Mutating a nanobody against an Acidobacteriota carrier domain

The nanobody studied here covers a largely helical surface of a carrier domain-containing protein from an Acidobacteriota bacterium. Leucine, valine, methionine, phenylalanine and proline give this surface a hydrophobic character, while aspartates and glutamates border it with negative charge. All structures and binding outcomes described here come from computation, not from measurement.

Target sequence: MHECNAKDLRDFLNLYLAEKLQADGRSFPDDFGDSCDLLLSGVIDSLGLVELMTALQERCGREIDFDALDPEQMTKVGPLCDFVADQMERFPSSEKLAISGGSLLA

Starting nanobody: EVQLVESGGGLVRAGGSLRLSCAASLRTPNLRVIFMGWFRQDPGKEREFVAAISGKKGKTSYPDSVKGRFTISKDNARNAVYLQMNNLKPEDTAVYYCAVFGQLRGGLPIQIYWGQGTQVTVSS

The two are predicted to dock like this:
């Protein structure tokens, strides 16, 4: 399982978005940061948001309960990363991608 | 499958009001709705976020361009979402799309479902 703390998620998100923007011939807006709304700023579109949310779940190896996050917070860099990190800390045993770390000597 | 049908669009003068409706048929019982919302699109441009309401908590979100003028609401009994648009401006002219962001239980991919859109035209 990869680390999914708030810093790791910000690093992942920045790299992910940089690749997407470069592919489109675009760059980050000057005011990019935790308070940047990804959808309103045009950094991503609706499909890009779906792909980002999917990529976050794949990065963390489990389903994330995005329906518990307010829509205004879901599209902002800081709140999104903090929410995902908090979910991973509070519910580490609630979702399992694989059982590969366990011994089955029974 | 998910089916979304928009209605309520039309031609209105600047300063006027319209109320859009989106009837959702969610025939996929394992679908967890993250949020429902409205997007709009001018020809040749990307779809622009307009309003969202969370599936669970009913919290809302709007860009500054429509905040205070547009209100999203939902009716869980009818599986419907509405957009009340007041004090309309010519720049609000667009095709308005209803959207559902959801996840099938046990799946990692997030899904987006769109309606066919309804035209809103605001004349000056």

Residues are numbered sequentially along each chain, not by an antibody scheme. The nanobody meets the target with its framework and all three binding loops, CDR1 to CDR3. Every mutation is in the nanobody, and each variant is built on and compared with the baseline, the best design so far.

Variant 1. Val33Met+Phe101Leu is predicted to impair binding severely. In the baseline, Val33 of CDR1 only grazes target Asp67, while Phe101 of CDR3 rests on target Ser46, Leu49 and Val50. The variant has no reliable pose. Leucine may cover this patch less well than an aromatic ring, but the two mutations cannot be judged separately.

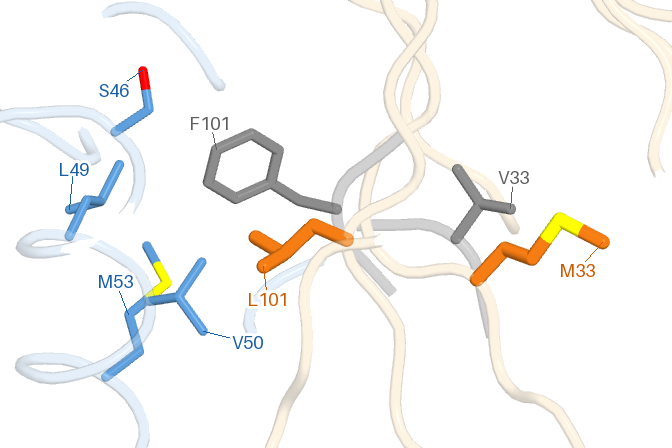
Val33Met+Phe101Leu near target Ser46, Leu49, Val50 and Met53, with old side chains in gray, new ones in orange and target residues in blue. Each close-up shows one of several predicted models, with close polar atoms joined by dashes; a bond that most other predictions lack is treated as absent in the text.

Variant 2. Lys56Arg+Ile110Met also greatly impairs predicted binding. Lys56 of CDR2 lies against target Asp67. Ile110 of CDR3 packs against target Val50 and Met53 and makes a backbone hydrogen bond to Thr54. The mutations preserve positive charge and hydrophobicity, respectively, yet the nanobody cannot be placed with confidence.

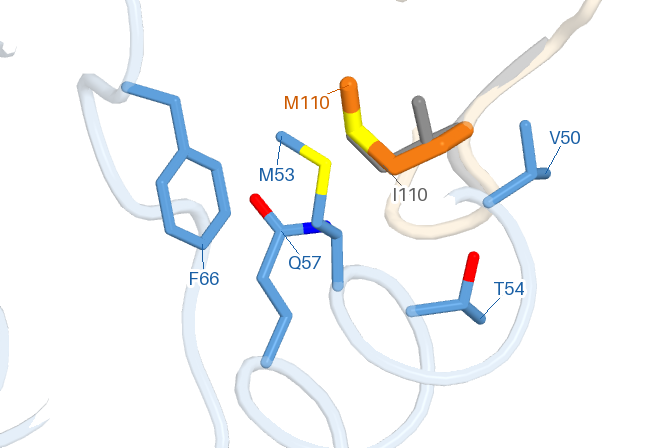
Ile110Met with target Val50, Met53, Thr54, Gln57 and Phe66.

Variant 3. For Val33Glu+Ser54Met, the prediction is much weaker binding, with no dependable pose. Glutamate brings negative charge near target Asp67, and methionine adds bulk where the small Ser54 of CDR2 meets target Pro71. Either could be responsible.

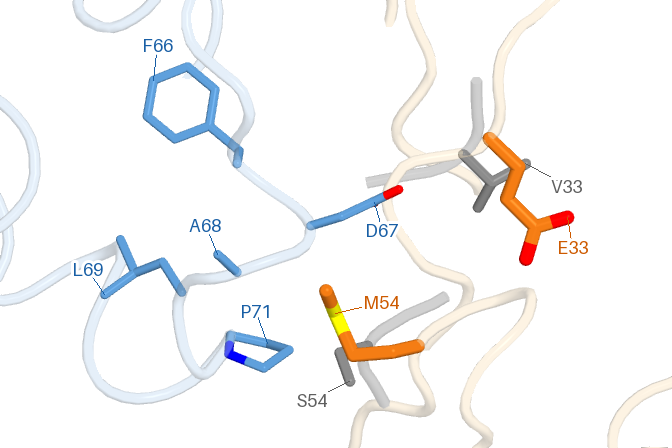
Val33Glu+Ser54Met with target Phe66, Asp67, Ala68, Leu69 and Pro71.

Variant 4. Ile110Met alone is predicted to impair binding sharply, again leaving the pose uncertain. It is therefore enough to account for variant 2, and the effect of Lys56Arg remains unknown. Isoleucine's compact, branched shape probably fits against target Val50 and Met53 in a way that flexible methionine does not.

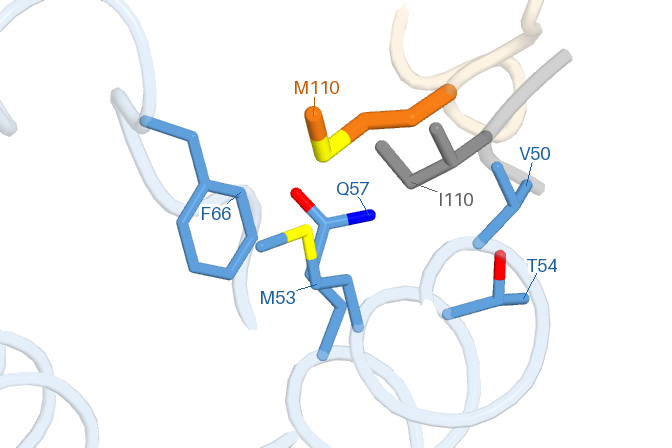
Ile110Met beside target Val50, Met53, Thr54, Gln57 and Phe66.

Variant 5. Leu108Tyr+Ile110Thr brings a large drop in predicted binding. Leu108 of CDR3 lies along target Glu58, Arg62 and Glu63, and its backbone hydrogen-bonds to Gln57. The variant puts a bulky ring there and a polar group at position 110. No trustworthy pose emerges to show which matters more.

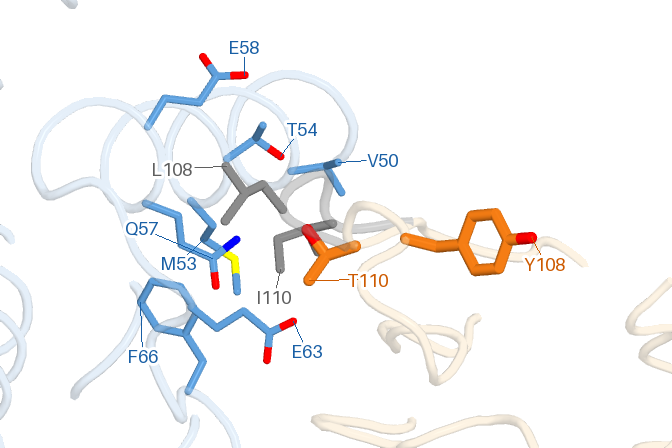
Leu108Tyr+Ile110Thr laid onto the baseline pose, with target Val50, Met53, Thr54, Gln57, Glu58, Glu63 and Phe66.

Variant 6. Leu108Arg is predicted to impair binding heavily, and its placement is unresolved. Arginine might seem suited to target Glu58 and Glu63, but target Arg62 is also close. Leucine may simply fit the nonpolar stems of these side chains better than a larger, more polar residue.

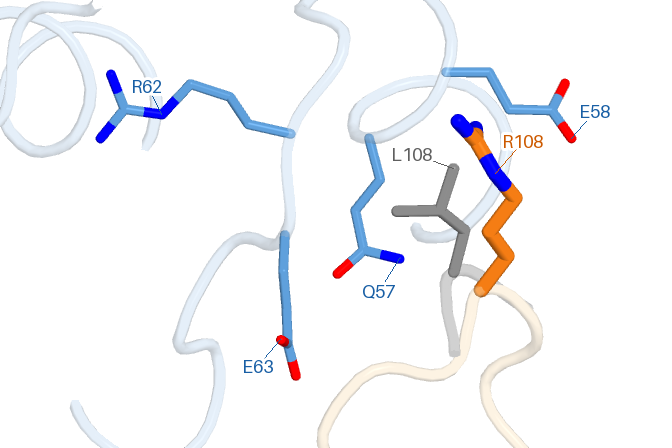
Leu108Arg with target Gln57, Glu58, Arg62 and Glu63.

Variant 7. Ser54Thr impairs predicted binding, though less drastically. Threonine keeps the hydroxyl and adds only a methyl group, yet there is no longer a convincing pose. This suggests little spare room where serine touches target Pro71.

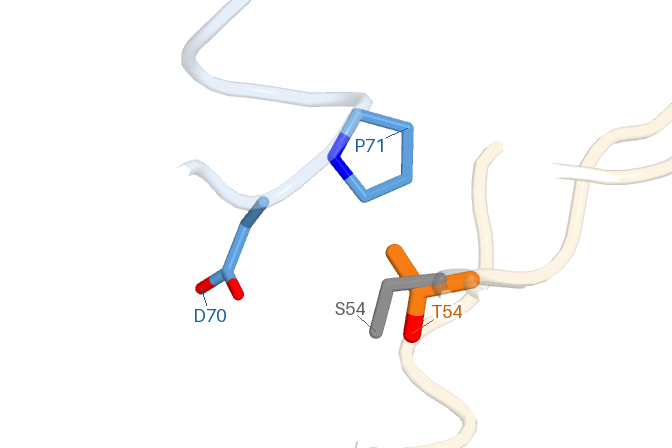
Ser54Thr with target Asp70 and Pro71.

Variant 8. With Ser54Arg, binding is predicted to be far weaker, and the pose is again unreliable. Nearby target aspartates evidently do not compensate. All three replacements tried here are larger than serine, consistent with crowding against target Pro71.

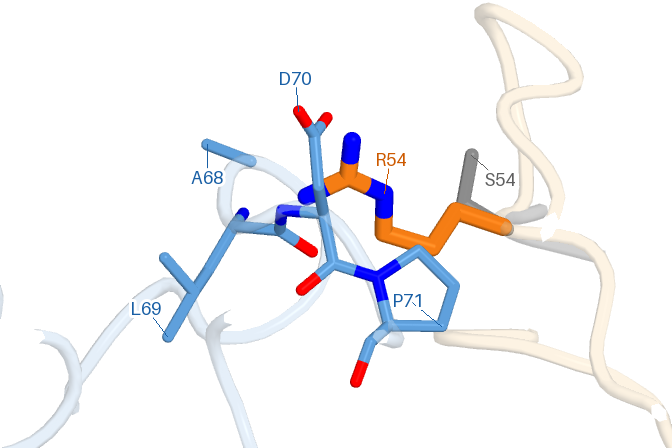
Ser54Arg laid onto the baseline pose, with target Ala68, Leu69, Asp70 and Pro71.

Variant 9. Ile110Thr on its own is predicted to impair binding markedly, with no secure placement. Threonine is branched like isoleucine, but shorter and polar. Together with the methionine result, this suggests that the patch at target Val50 and Met53 needs both the right shape and a nonpolar side chain.

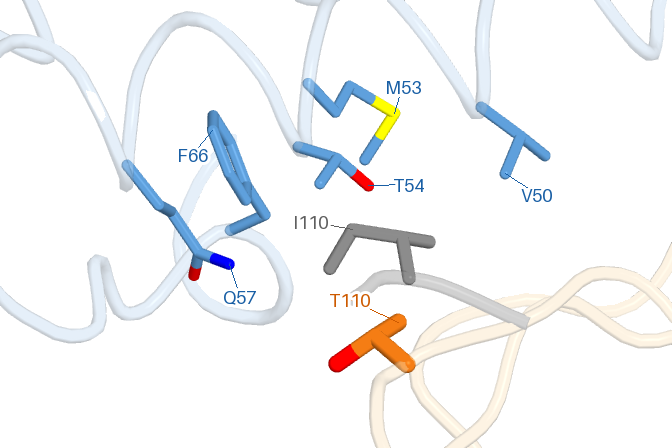
Ile110Thr laid onto the baseline pose, with target Val50, Met53, Thr54, Gln57 and Phe66.

Variant 10. Ser61His is predicted to improve binding greatly. Ser61 of CDR2 touches only target Pro71 and Glu72. Histidine keeps both contacts, reaches Leu40 and forms hydrogen bonds with Asp37 and Thr75. Its ring offers a flat packing surface and two polar nitrogens, which likely suits this mixed site. The variant becomes the baseline.

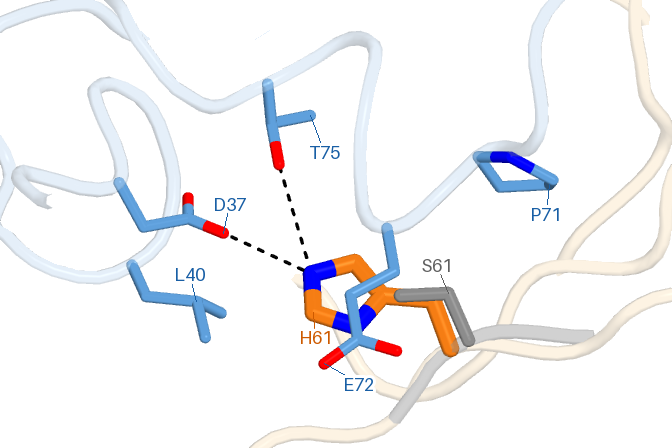
Ser61His with target Asp37, Leu40, Pro71, Glu72 and Thr75.

Variant 11. Gly107Glu improves predicted binding. The backbone of Gly107 in CDR3 hydrogen-bonds to target Glu63, whereas the glutamate makes no consistent contact with the target. The contacts do not explain this gain. The mutation joins Ser61His in the baseline.

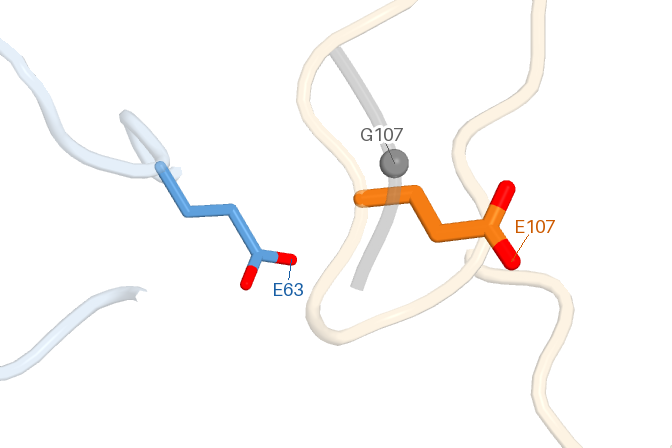
Gly107Glu with target Glu63.

Variant 12. Gln103Asn+Ile112Asn, both in CDR3, is predicted to impair binding severely and yields no credible pose. Gln103 hydrogen-bonds to target Gln57 and leans on Glu63, while Ile112 packs against target Ser46 and Val50. Asparagine may be too short at the first site, too polar at the second, or both.

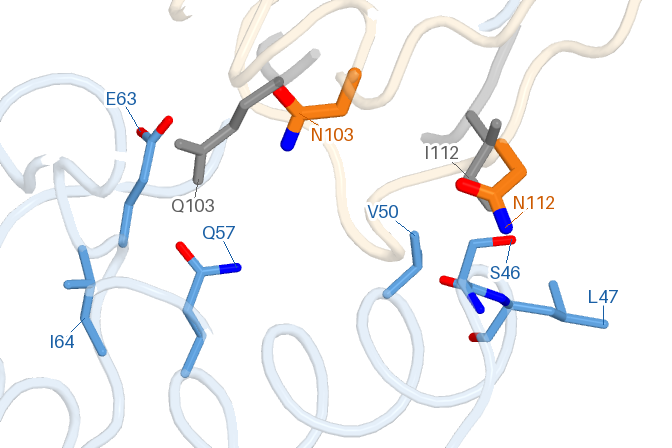
Gln103Asn+Ile112Asn with target Ser46, Leu47, Val50, Gln57, Glu63 and Ile64.

Variant 13. Pro109Gln+Ile112Leu is predicted to improve binding. Pro109 of CDR3 only brushes target Thr54, but glutamine hydrogen-bonds to it, and the neighboring Ile110 now packs against that threonine too. Leu112 preserves the contacts with target Ser46 and Val50. The new bond is a plausible cause, although neither mutation is tested alone. Both enter the baseline.

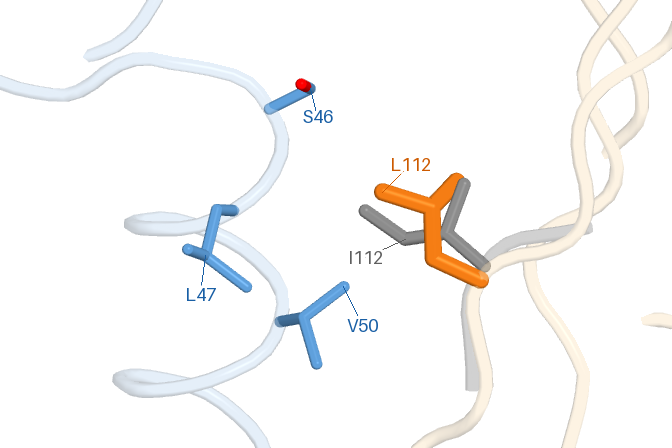
Ile112Leu with target Ser46, Leu47 and Val50.

Variant 14. Val33Ile leaves predicted binding essentially unchanged. Like valine, isoleucine makes only glancing contact with target Asp67, so the extra carbon appears to add nothing to the interface. The baseline keeps valine.

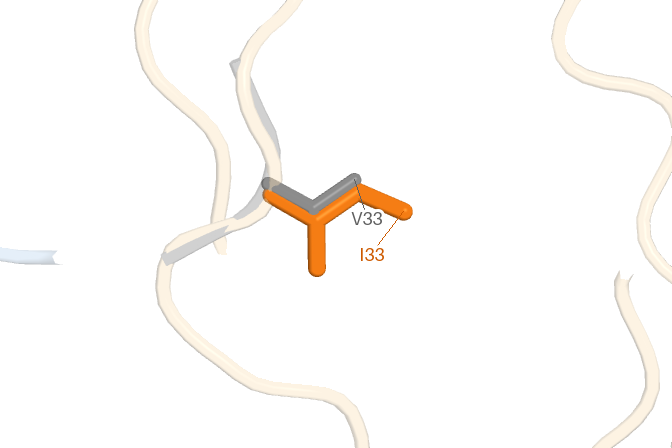
Val33Ile, with no target residue close enough to be drawn.

Variant 15. Gln103Val is predicted to impair binding by a wide margin. Valine cannot make glutamine's hydrogen bond to target Gln57 and scarcely reaches Glu63. Nanobody Lys56 gains a salt bridge with target Asp65, but that does not offset the loss. As variant 12 hints, position 103 seems to need both reach and a polar tip.

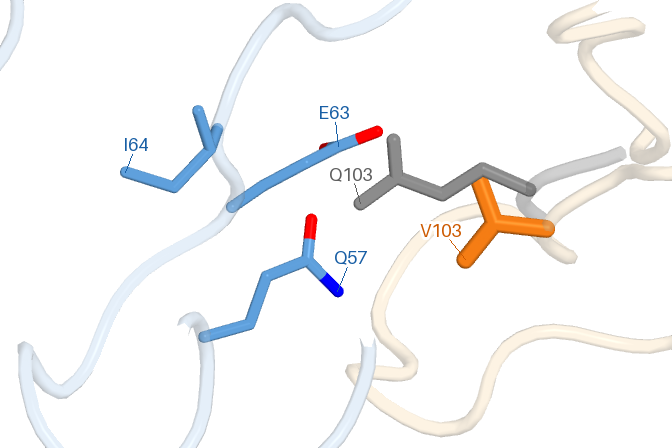
Gln103Val with target Gln57, Glu63 and Ile64.

Variant 16. Ile110Pro causes a steep fall in predicted binding. In this baseline, Ile110 contacts target Val50, Met53, Thr54 and Phe66. Proline keeps only Met53, and the hydrogen bonds from nanobody positions 109 and 110 to Thr54 both disappear. Nanobody Ile34 also trades target Met53 for Asp67, while Phe101 trades Ser46 for Met53. Proline's short, rigid ring probably both underfills the site and distorts the loop.

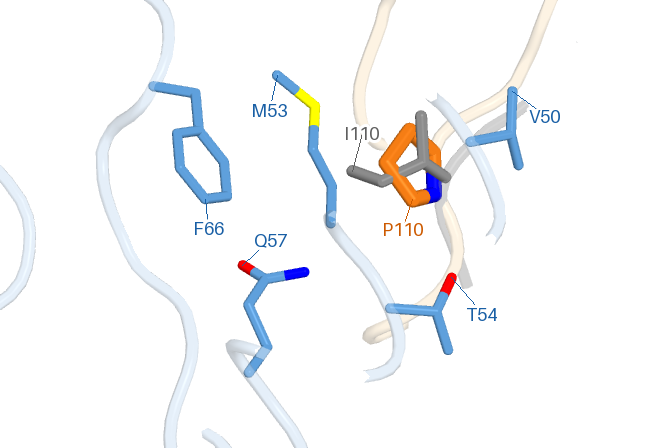
Ile110Pro with target Val50, Met53, Thr54, Gln57 and Phe66.

The best design overall is variant 13, which carries Ser61His+Gly107Glu+Pro109Gln+Ile112Leu. It is predicted to bind far better than the starting nanobody, and its interface is modelled with confidence.

Final nanobody: EVQLVESGGGLVRAGGSLRLSCAASLRTPNLRVIFMGWFRQDPGKEREFVAAISGKKGKTHYPDSVKGRFTISKDNARNAVYLQMNNLKPEDTAVYYCAVFGQLRGELQIQLYWGQGTQVTVSS

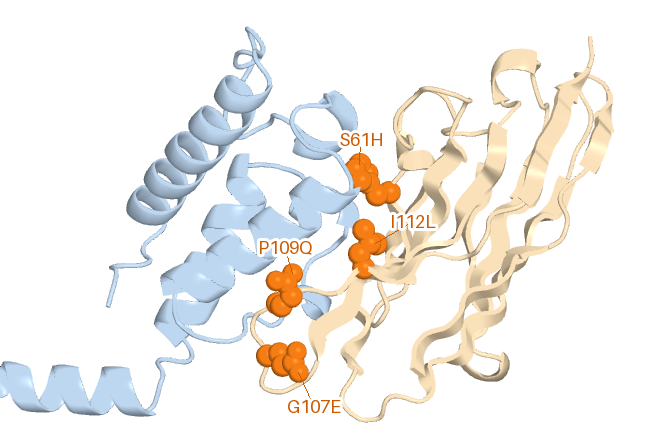
The final complex, with the target in pale blue, the nanobody in pale orange and the side chains that differ from the start as orange spheres.

On this target, the predictions favor well-fitted nonpolar side chains over the hydrophobic surface. Nanobody Ile110, on target Val50, Met53 and Phe66, tolerates none of the replacements tried. Phe101 and Leu112 cover the area around target Ser46 and Val50, while Leu108 lies along the charged edge. Nanobody Ile34, Phe35 and Phe49 add further packing, though they are untested.

Around that surface, the predictions favor polar groups that reach specific target partners: histidine at nanobody position 61 for Asp37 and Thr75, glutamine at 103 for Gln57, and probably glutamine at 109 for Thr54. The unmutated Arg32 forms salt bridges with target Glu63, Asp65 and Asp67. Glutamate at 107 is also favored, for reasons the contacts leave open.

The changes to avoid are enlarging Ser54, shortening Gln103, replacing Ile110 with methionine, threonine or proline, and adding arginine merely because acidic residues are nearby. In these models, local fit appears to count for more than added positive charge.